# Designing a nanobody against a Flavobacterium sorting domain protein

The target is a T9SS type A sorting domain-containing protein from Flavobacterium sp.

Target sequence: MWVTSLVASQCGQPTAASLTQQLNITPYPGFPNYRVKLEEISGEDVVTTEEKIFVYSNFKLNQFSIAGSGKNCNVFVAIKLNGVFGDYDTPCDLFTAAAPRTIKPEFKATAYPNSFATNFMIDVKTSGESVVIIKVYDMVRRLIDQREVRVLDIETTTIGERYPSGIYNVVVSQEDTVETVRVVKR

Starting nanobody, numbered sequentially like the target: EVQLVESGGGLVQAGGSLRLSCAASGFTVSDVAMYWYRQAPGKEREWVAAIIDSGNTYYADSVKGRFTISRDNSKNTVYLQMNSLKPEDTAVYYCNVQGEDEYPDPTRYWGQGTQVTVSS

Predicted structure:
């Protein structure tokens, strides 16, 4: 089942996040926009709210003008499909904490080149040792490629050689962490 | 407004060196991946080098060991140091950044390019 929220490890008890920590939305195949609503809570009251739209399934709290440390917040996620945003699902409760002292490095993925004729490769920043799953979707949400790659092998893994020209969503995940990038085959 | 301005191209003999610069405005170069591409007459544009926001660098096989991409964050500028130049390096060189546009196309801010001509 597809739930429009932050990933499970960042949604629920205990959930504390710094303003600069990368937060991950469970990615939806087919390359939607994500609308995130941040509500600041004081007691039982919503003090302020802000919505932002993101192209990728990740964001940081410091991208919101209302974000501050030491706050209880609700984070809602909605997906834009076929030109229309859906309703928000149940929010994730977050406490905005001071910068983490022992938090694992963020999971980041970047494609190079971002516009390719032959193939592209992925740069992954991770402290984890689990395999990295790479799923590639075309613009009609069809899964066209899937790789399970050891962290050590990422730097030698080429992708996209026989793809038709077009735009592709590349979902890169390791356990519960997810990154989405877009690439263009020429 | 995102702008990229390449400079440093010119005519050089084979075996020579050039340093290209890409001055960026409207965004911070250290926050994003930056790319160099080149296009020779009659050919499609091809990727040359990338520098990721973390500082990791990557190169096309044809330039590995000869070209170095770098950046100077205080000048918001990306460089391409080109050594041991060959006639096949002759091309217009473009720098590129991928936009964070809300939707759609993951393109594409390009500079106007700078011509590099390597004589034999």
């Amino acid at each position: 089942m597809w739930v429009t929220s932050l990933v499970a490890s960042q949604c629920g008890q205990p959930t504390a996040a710094s303003l600069t920590q990368q937060l991950n939305i469970t990615p939806y195949p087919g390359f939607p926009n994500y609308r995130v609503k941040l509500e600041e809570i004081s007691g039982e009251d919503v003090v302020t709210t802000e919505e932002k739209i993101f192209v990728y399934s990740n964001f940081k709290l410091n991208q919101f003008s209302i974000a501050g440390s030491g706050k209880n917040c609700n984070v809602f996620v909605a997906i834009k499909l076929n030109g229309v945003f859906g309703d928000y699902d149940t929010p994730c409760d977050l406490f905005t904490a001071a910068a983490p002292r022992t938090i694992k490095p963020e999971f980041k993925a970047t494609a190079y080149p971002n516009s390719f004729a032959t193939n592209f490769m992925i740069d992954v920043k991770t402290s984890g040792e689990s395999v990295v799953i790479i799923k590639v979707y075309d613009m009609v949400r069809r899964l066209i490629d899937q790789r399970e790659v050891r962290v050590l092998d990422i730097e030698t893994t080429t992708i996209g050689e026989r793809y038709p020209s077009g735009i592709y969503n590349v979902v890169v995940s390791q356990e519960d962490t997810v990154e989405t990038v877009r690439v263009v085959k020429r | 407004e995102v702008q990229l301005v390449e400079s440093g191209g010119g005519l050089v003999q084979a075996g020579g060196s050039l340093r290209l610069s890409c001055a960026a405005s409207g965004f911070t170069v250290s926050d994003v991946a930056m790319y160099w591409y080149r296009q020779a007459p009659g050919k499609e544009r091809e990727w040359v080098a990338a520098i990721i926001d973390s500082g990791n660098t990557y190169y096309a096989d044809s330039v590995k060991g000869r070209f170095t991409i770098s950046r100077d964050n205080s000048k918001n500028t990306v460089y391409l140091q080109m050594n041991s130049l060959k006639p096949e390096d002759t091309a217009v060189y473009y720098c590129n950044v991928q936009g964070e546009d809300e939707y759609p196309d993951p393109t594409r801010y390009w500079g106007q390019g700078t011509q590099v001509t390597v004589s034999s």

All structures and binding effects here are model predictions, not experimental findings.

## The CDR3 loop

How does the starting nanobody respond to Gly99Asn + Asp101Leu + Tyr103Trp? The variant scores above it and becomes the parent. Asn99, like the glycine, has no steady partner, while Leu101 now grazes target Val55 and Trp103 extends its ring's light contact to target Arg182. Nearby binder residues gain packing, including Pro106 on target Val183 and Thr107 on target Asn114, but no single replacement can be credited.

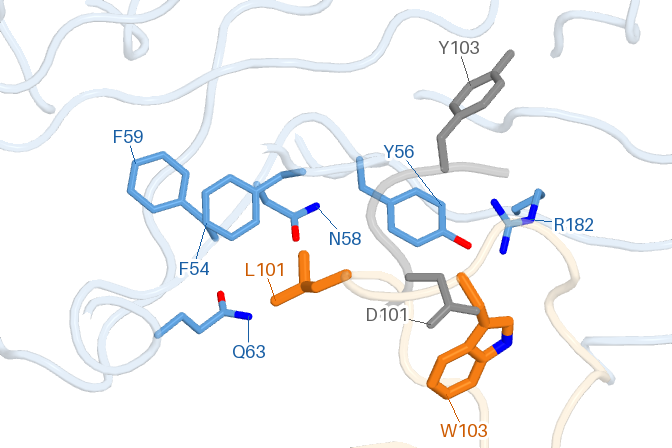
Tyr103Trp and Asp101Leu near target Tyr56, Phe59 and Arg182, with old side chains gray, new ones orange and target residues blue. Here and below, any dashes link polar atoms that lie close in one sampled model; some don't hold up in repeat predictions, and the text doesn't count them.

What does Gln98His do? It scores far above the parent and takes its place. The glutamine hydrogen-bonded to the target's Tyr56 and Arg182 backbone, whereas histidine bonds to and packs against target Asn114. Binder Glu100 leaves Tyr56 for target Val181 and backbone hydrogen bonds with Arg182, so the benefit may come from resettling the loop.

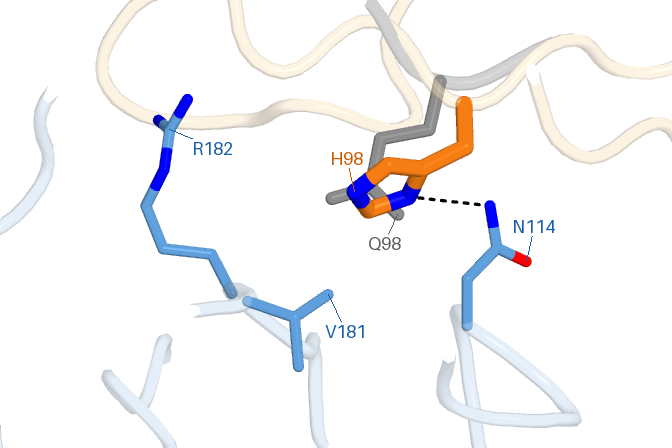
Gln98His with target Asn114, Val181 and Arg182.

## Position 54 in CDR2

What follows from Ser54Trp? It is predicted to stabilize the complex and is carried forward. Serine had no steady contact, but tryptophan lies across the target's Lys108 to Thr110 and Asp123 to Lys125, hydrogen-bonding to Asp123. A broad ring with a hydrogen-bond donor plausibly suits these strands, which offer lysine hydrocarbon stems beside a carboxylate.

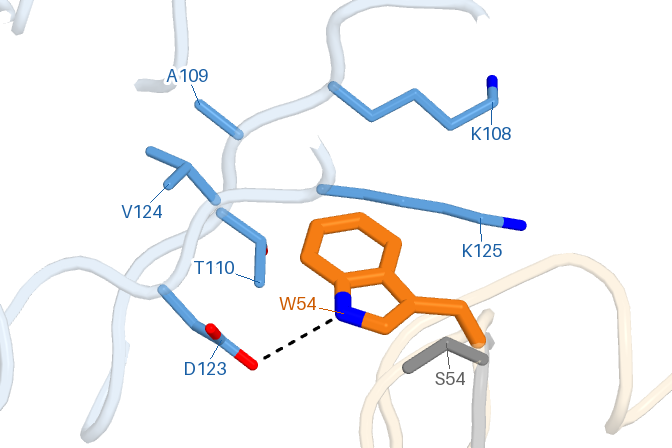
Ser54Trp with target Lys108 to Thr110 and Asp123 to Lys125.

## CDR2 and the middle of CDR3

How does Ile52Leu + Asp53Gln + Glu100Leu compare? The variant is far inferior by the score, so the parent stays. Leu52 keeps the packing on target Thr110 and adds target Asp123, and Gln53 brushes Thr110 where aspartate had no steady partner. Leu100 gives up glutamate's salt bridge and hydrogen bonds with target Arg182, the likeliest cost, though it is not isolated.

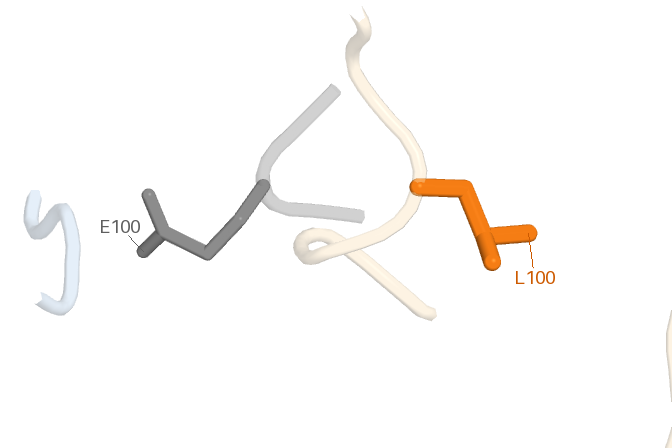
Glu100Leu, with no target residue close enough to be drawn.

What happens with Asp105Gly? It scores far below the parent. The aspartate only skimmed the target's Ile167, Arg182 and Val184, and glycine still skims Ile167 and Val184. However, binder Glu100 loses its backbone hydrogen bonds with Arg182, suggesting that Asp105 helps shape the loop.

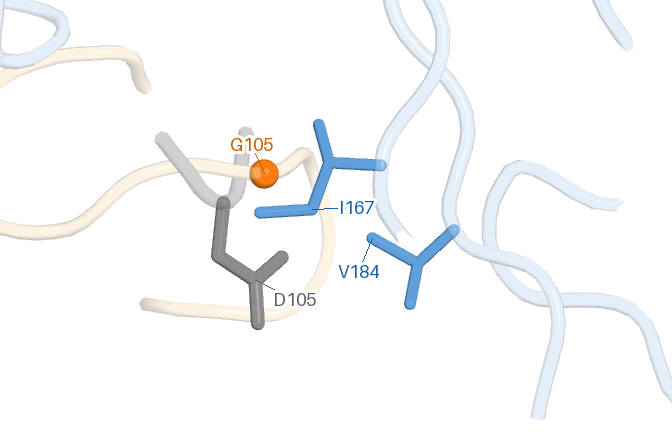
Asp105Gly with target Ile167 and Val184.

Where does Glu102Tyr rank? Below the parent by the score. Glu102 bonded through its backbone to target Arg182, while tyrosine finds no steady contact. Binder Glu100 also loses its salt bridge to that arginine, which extra packing by binder Pro106 apparently cannot offset.

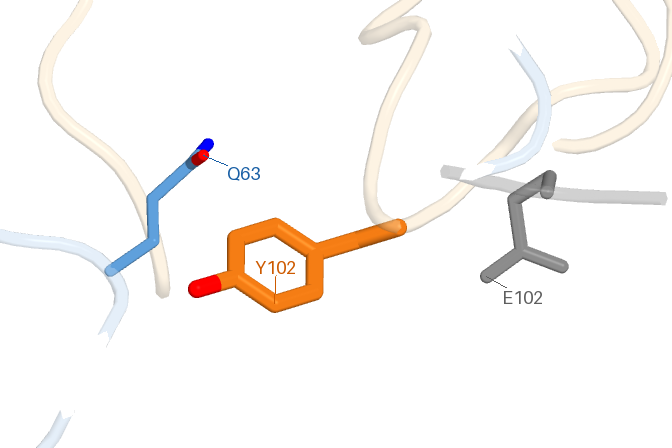
Glu102Tyr with target Gln63.

## Across the three loops

What comes of Ala33Leu + Trp54Phe + Leu101Tyr? The variant scores far below the parent, and its placement on the target is uncertain. Leucine might crowd target Thr110, which alanine just reached, and phenylalanine lacks tryptophan's donor for target Asp123. Leu101 had only grazed target Arg182. Without a reliable structure, the cause remains open.

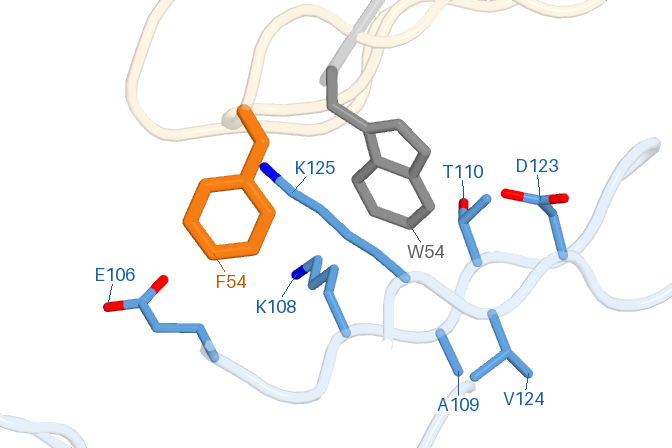
Trp54Phe with target Lys108, Thr110, Asp123 and Lys125.

What is the effect of Tyr35Val? It is predicted to destabilize the complex greatly, leaving no dependable binding arrangement. This CDR1 tyrosine hydrogen-bonded to the backbone of target Ala111 and rested on target Tyr112, Pro113 and Asn114. Valine has no hydroxyl and is probably too short to cover that surface.

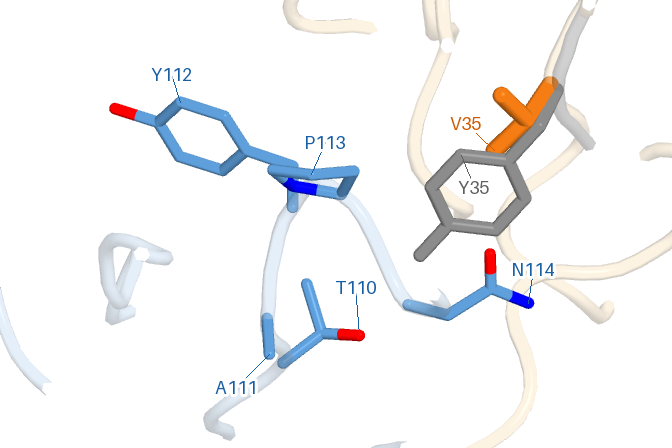
Tyr35Val laid onto the parent's pose, with target Thr110 to Asn114.

How does Ile52Leu + Asp105Phe fare? By the score, it is far inferior to the parent. Leu52 again touches the target's Thr110 and Asp123, but Phe105 loses aspartate's light contacts, and binder Glu100 loses its salt bridge to target Arg182. The loop disturbance points to position 105, although Leu52 may contribute.

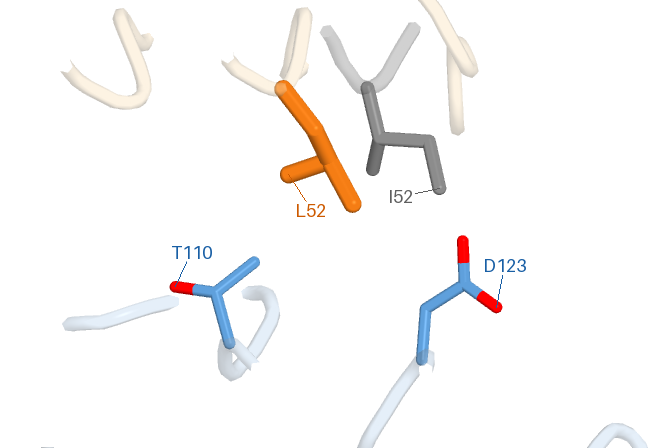
Ile52Leu with target Thr110 and Asp123.

What about Trp54Tyr? It scores about level with the parent, which keeps Trp54. Tyrosine covers less of the target but still packs on Lys108 and Lys125, keeps a hydrogen bond to Asp123 and adds one to the Lys125 backbone. Either polar aromatic ring seems to suit this site.

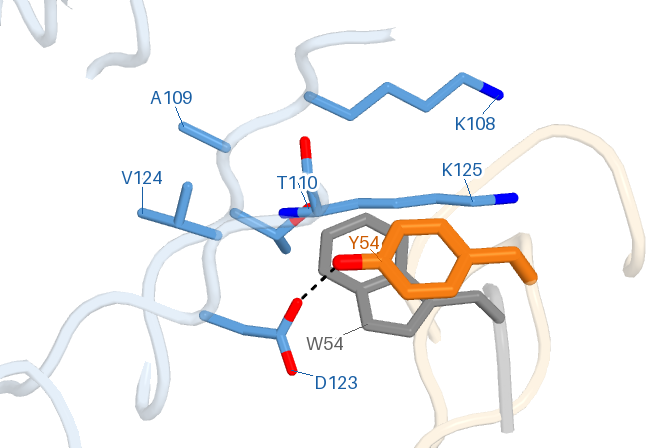
Trp54Tyr with target Lys108, Asp123 and Lys125.

## CDR3 and target Arg182

How does Pro106Ile change things? It is predicted to destabilize the complex. Proline packed on target Arg182, whereas isoleucine only brushes that residue and target Ile167 and Val184. The loop forms some new polar contacts, but binder Glu100 loses its salt bridge, so proline's rigidity may help hold it in position.

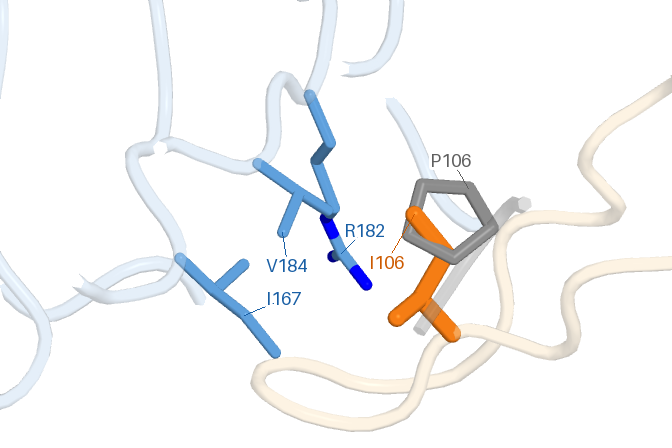
Pro106Ile with target Ile167, Arg182 and Val184.

What does Asp105His bring? The variant is inferior to the parent by the score. Histidine has no steady target contact, and binder Glu100 loses its packing on target Val181 and its salt bridge to target Arg182. Every variant lacking Asp105 disturbs Glu100, which supports an indirect role for the aspartate.

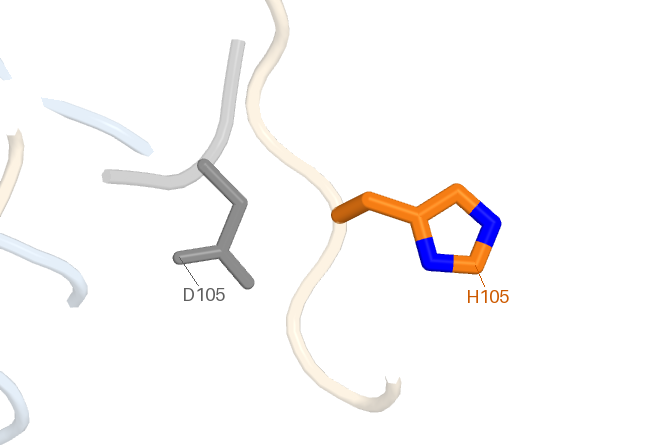
Asp105His, with no target residue near enough to show.

How does His98Glu + Glu100Trp perform? It scores below the parent. Both new side chains turn to target Tyr56, Glu98 with a hydrogen bond and Trp100 by packing. They abandon the target's Asn114 and Arg182 respectively, and neighboring binder residues also let go of Arg182. Tyr56 appears to be a poor substitute for those partners.

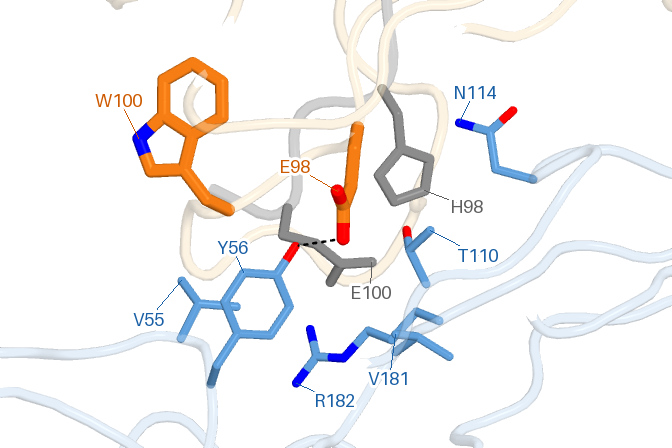
His98Glu and Glu100Trp with target Tyr56, Asn114 and Arg182.

What results from Trp54Ser + Glu100Pro + Trp103Phe? The variant scores far below the parent and cannot be placed reliably on the target. Serine removes the ring that covered target Lys108 and Lys125, proline lacks glutamate's charge and backbone NH, and phenylalanine shrinks a ring that packed on target Met139 and Arg182. Earlier designs bound in the models with Ser54, so that replacement alone is unlikely to explain the result.

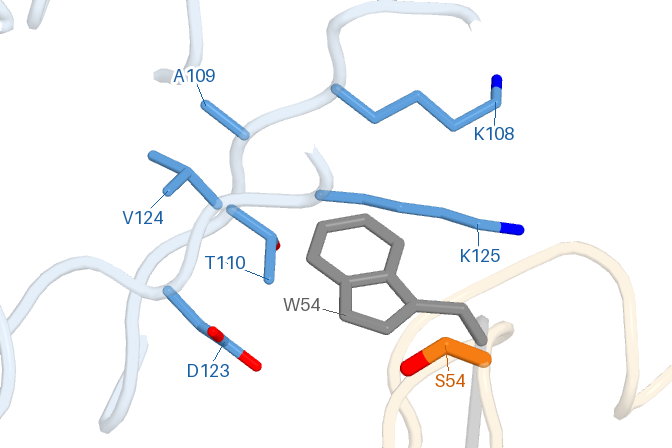
Trp54Ser laid onto the parent's pose, with target Lys108, Asp123 and Lys125.

Where does His98Gln + Leu101Gly land? It is superior by the score and becomes the parent. Gln98 keeps a hydrogen bond to target Asn114 and adds one to the target's Arg182 backbone. Gly101 bonds through its backbone to Arg182, which leucine merely grazed, and binder Glu102 gains a salt bridge to target Lys80. Since histidine outscored glutamine alongside Leu101, glycine's flexibility may be what allows this fit.

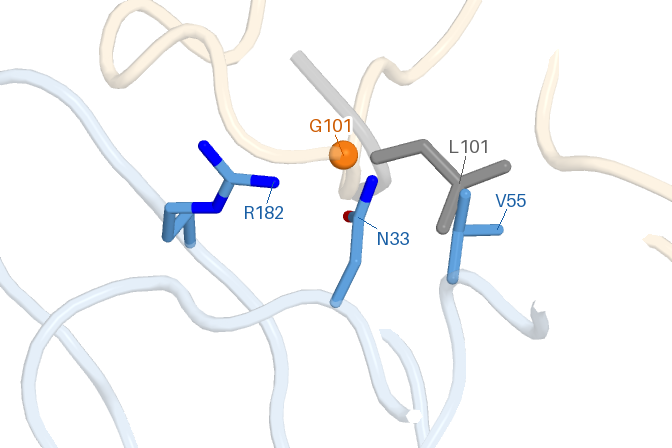
Leu101Gly with target Asn33, Val55 and Arg182.

What does Asn99Ala do? It is predicted to destabilize the complex greatly, and the parent stays. Asparagine only skimmed target Arg182 and alanine skims target Tyr56, so direct contacts explain little. Binder Gln98 and Pro106 both lose hydrogen bonds to target Asn114, suggesting that Asn99 supports the loop's shape.

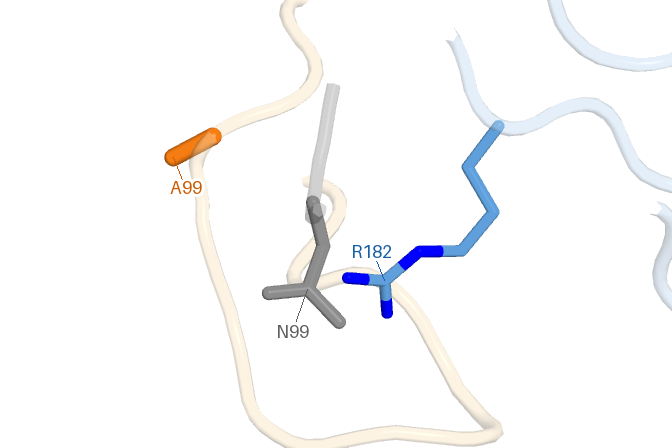
Asn99Ala with target Arg182.

## The whole interface

The best design carries Ser54Trp + Gly99Asn + Asp101Gly + Tyr103Trp. It scores far above the start, and its interface is predicted with confidence.

Final sequence: EVQLVESGGGLVQAGGSLRLSCAASGFTVSDVAMYWYRQAPGKEREWVAAIIDWGNTYYADSVKGRFTISRDNSKNTVYLQMNSLKPEDTAVYYCNVQNEGEWPDPTRYWGQGTQVTVSS

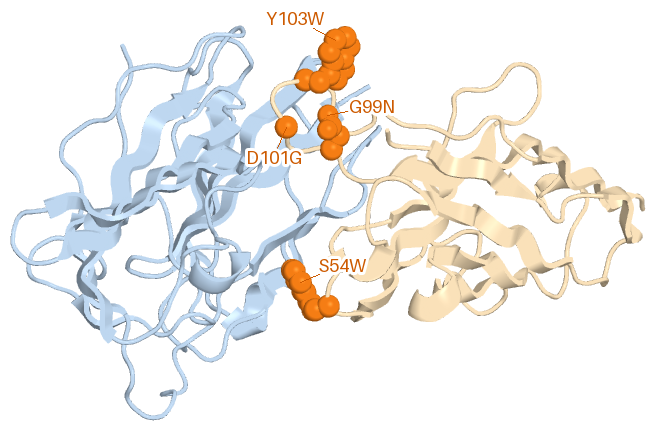
The final complex, with the target pale blue, the binder pale orange and side chains that differ from the start as orange spheres.

The predictions favor aromatic cover for the target's Ala111 to Ser115 stretch, supplied by binder Tyr35, Tyr37, Trp47 and Tyr58, although only Tyr35 was tested. Beside it, binder position 54 does best with tryptophan or tyrosine, able to lie against target Lys108 and Lys125 while hydrogen-bonding to Asp123.

In CDR3, they favor a hydrogen-bonding side chain at 98 for target Asn114, either histidine with Leu101 or, better, glutamine with Gly101. Glu100 pairs with target Arg182, which also bonds to the loop's backbone, and Glu102 pairs with target Lys80. Pro106 packs along target Arg182 to Val184.

The models argue against shrinking Tyr35 or trading the loop's glutamates for hydrophobic side chains. They also disfavor replacing Asn99 or Asp105, which have little contact with the target but appear to position the residues that grip it.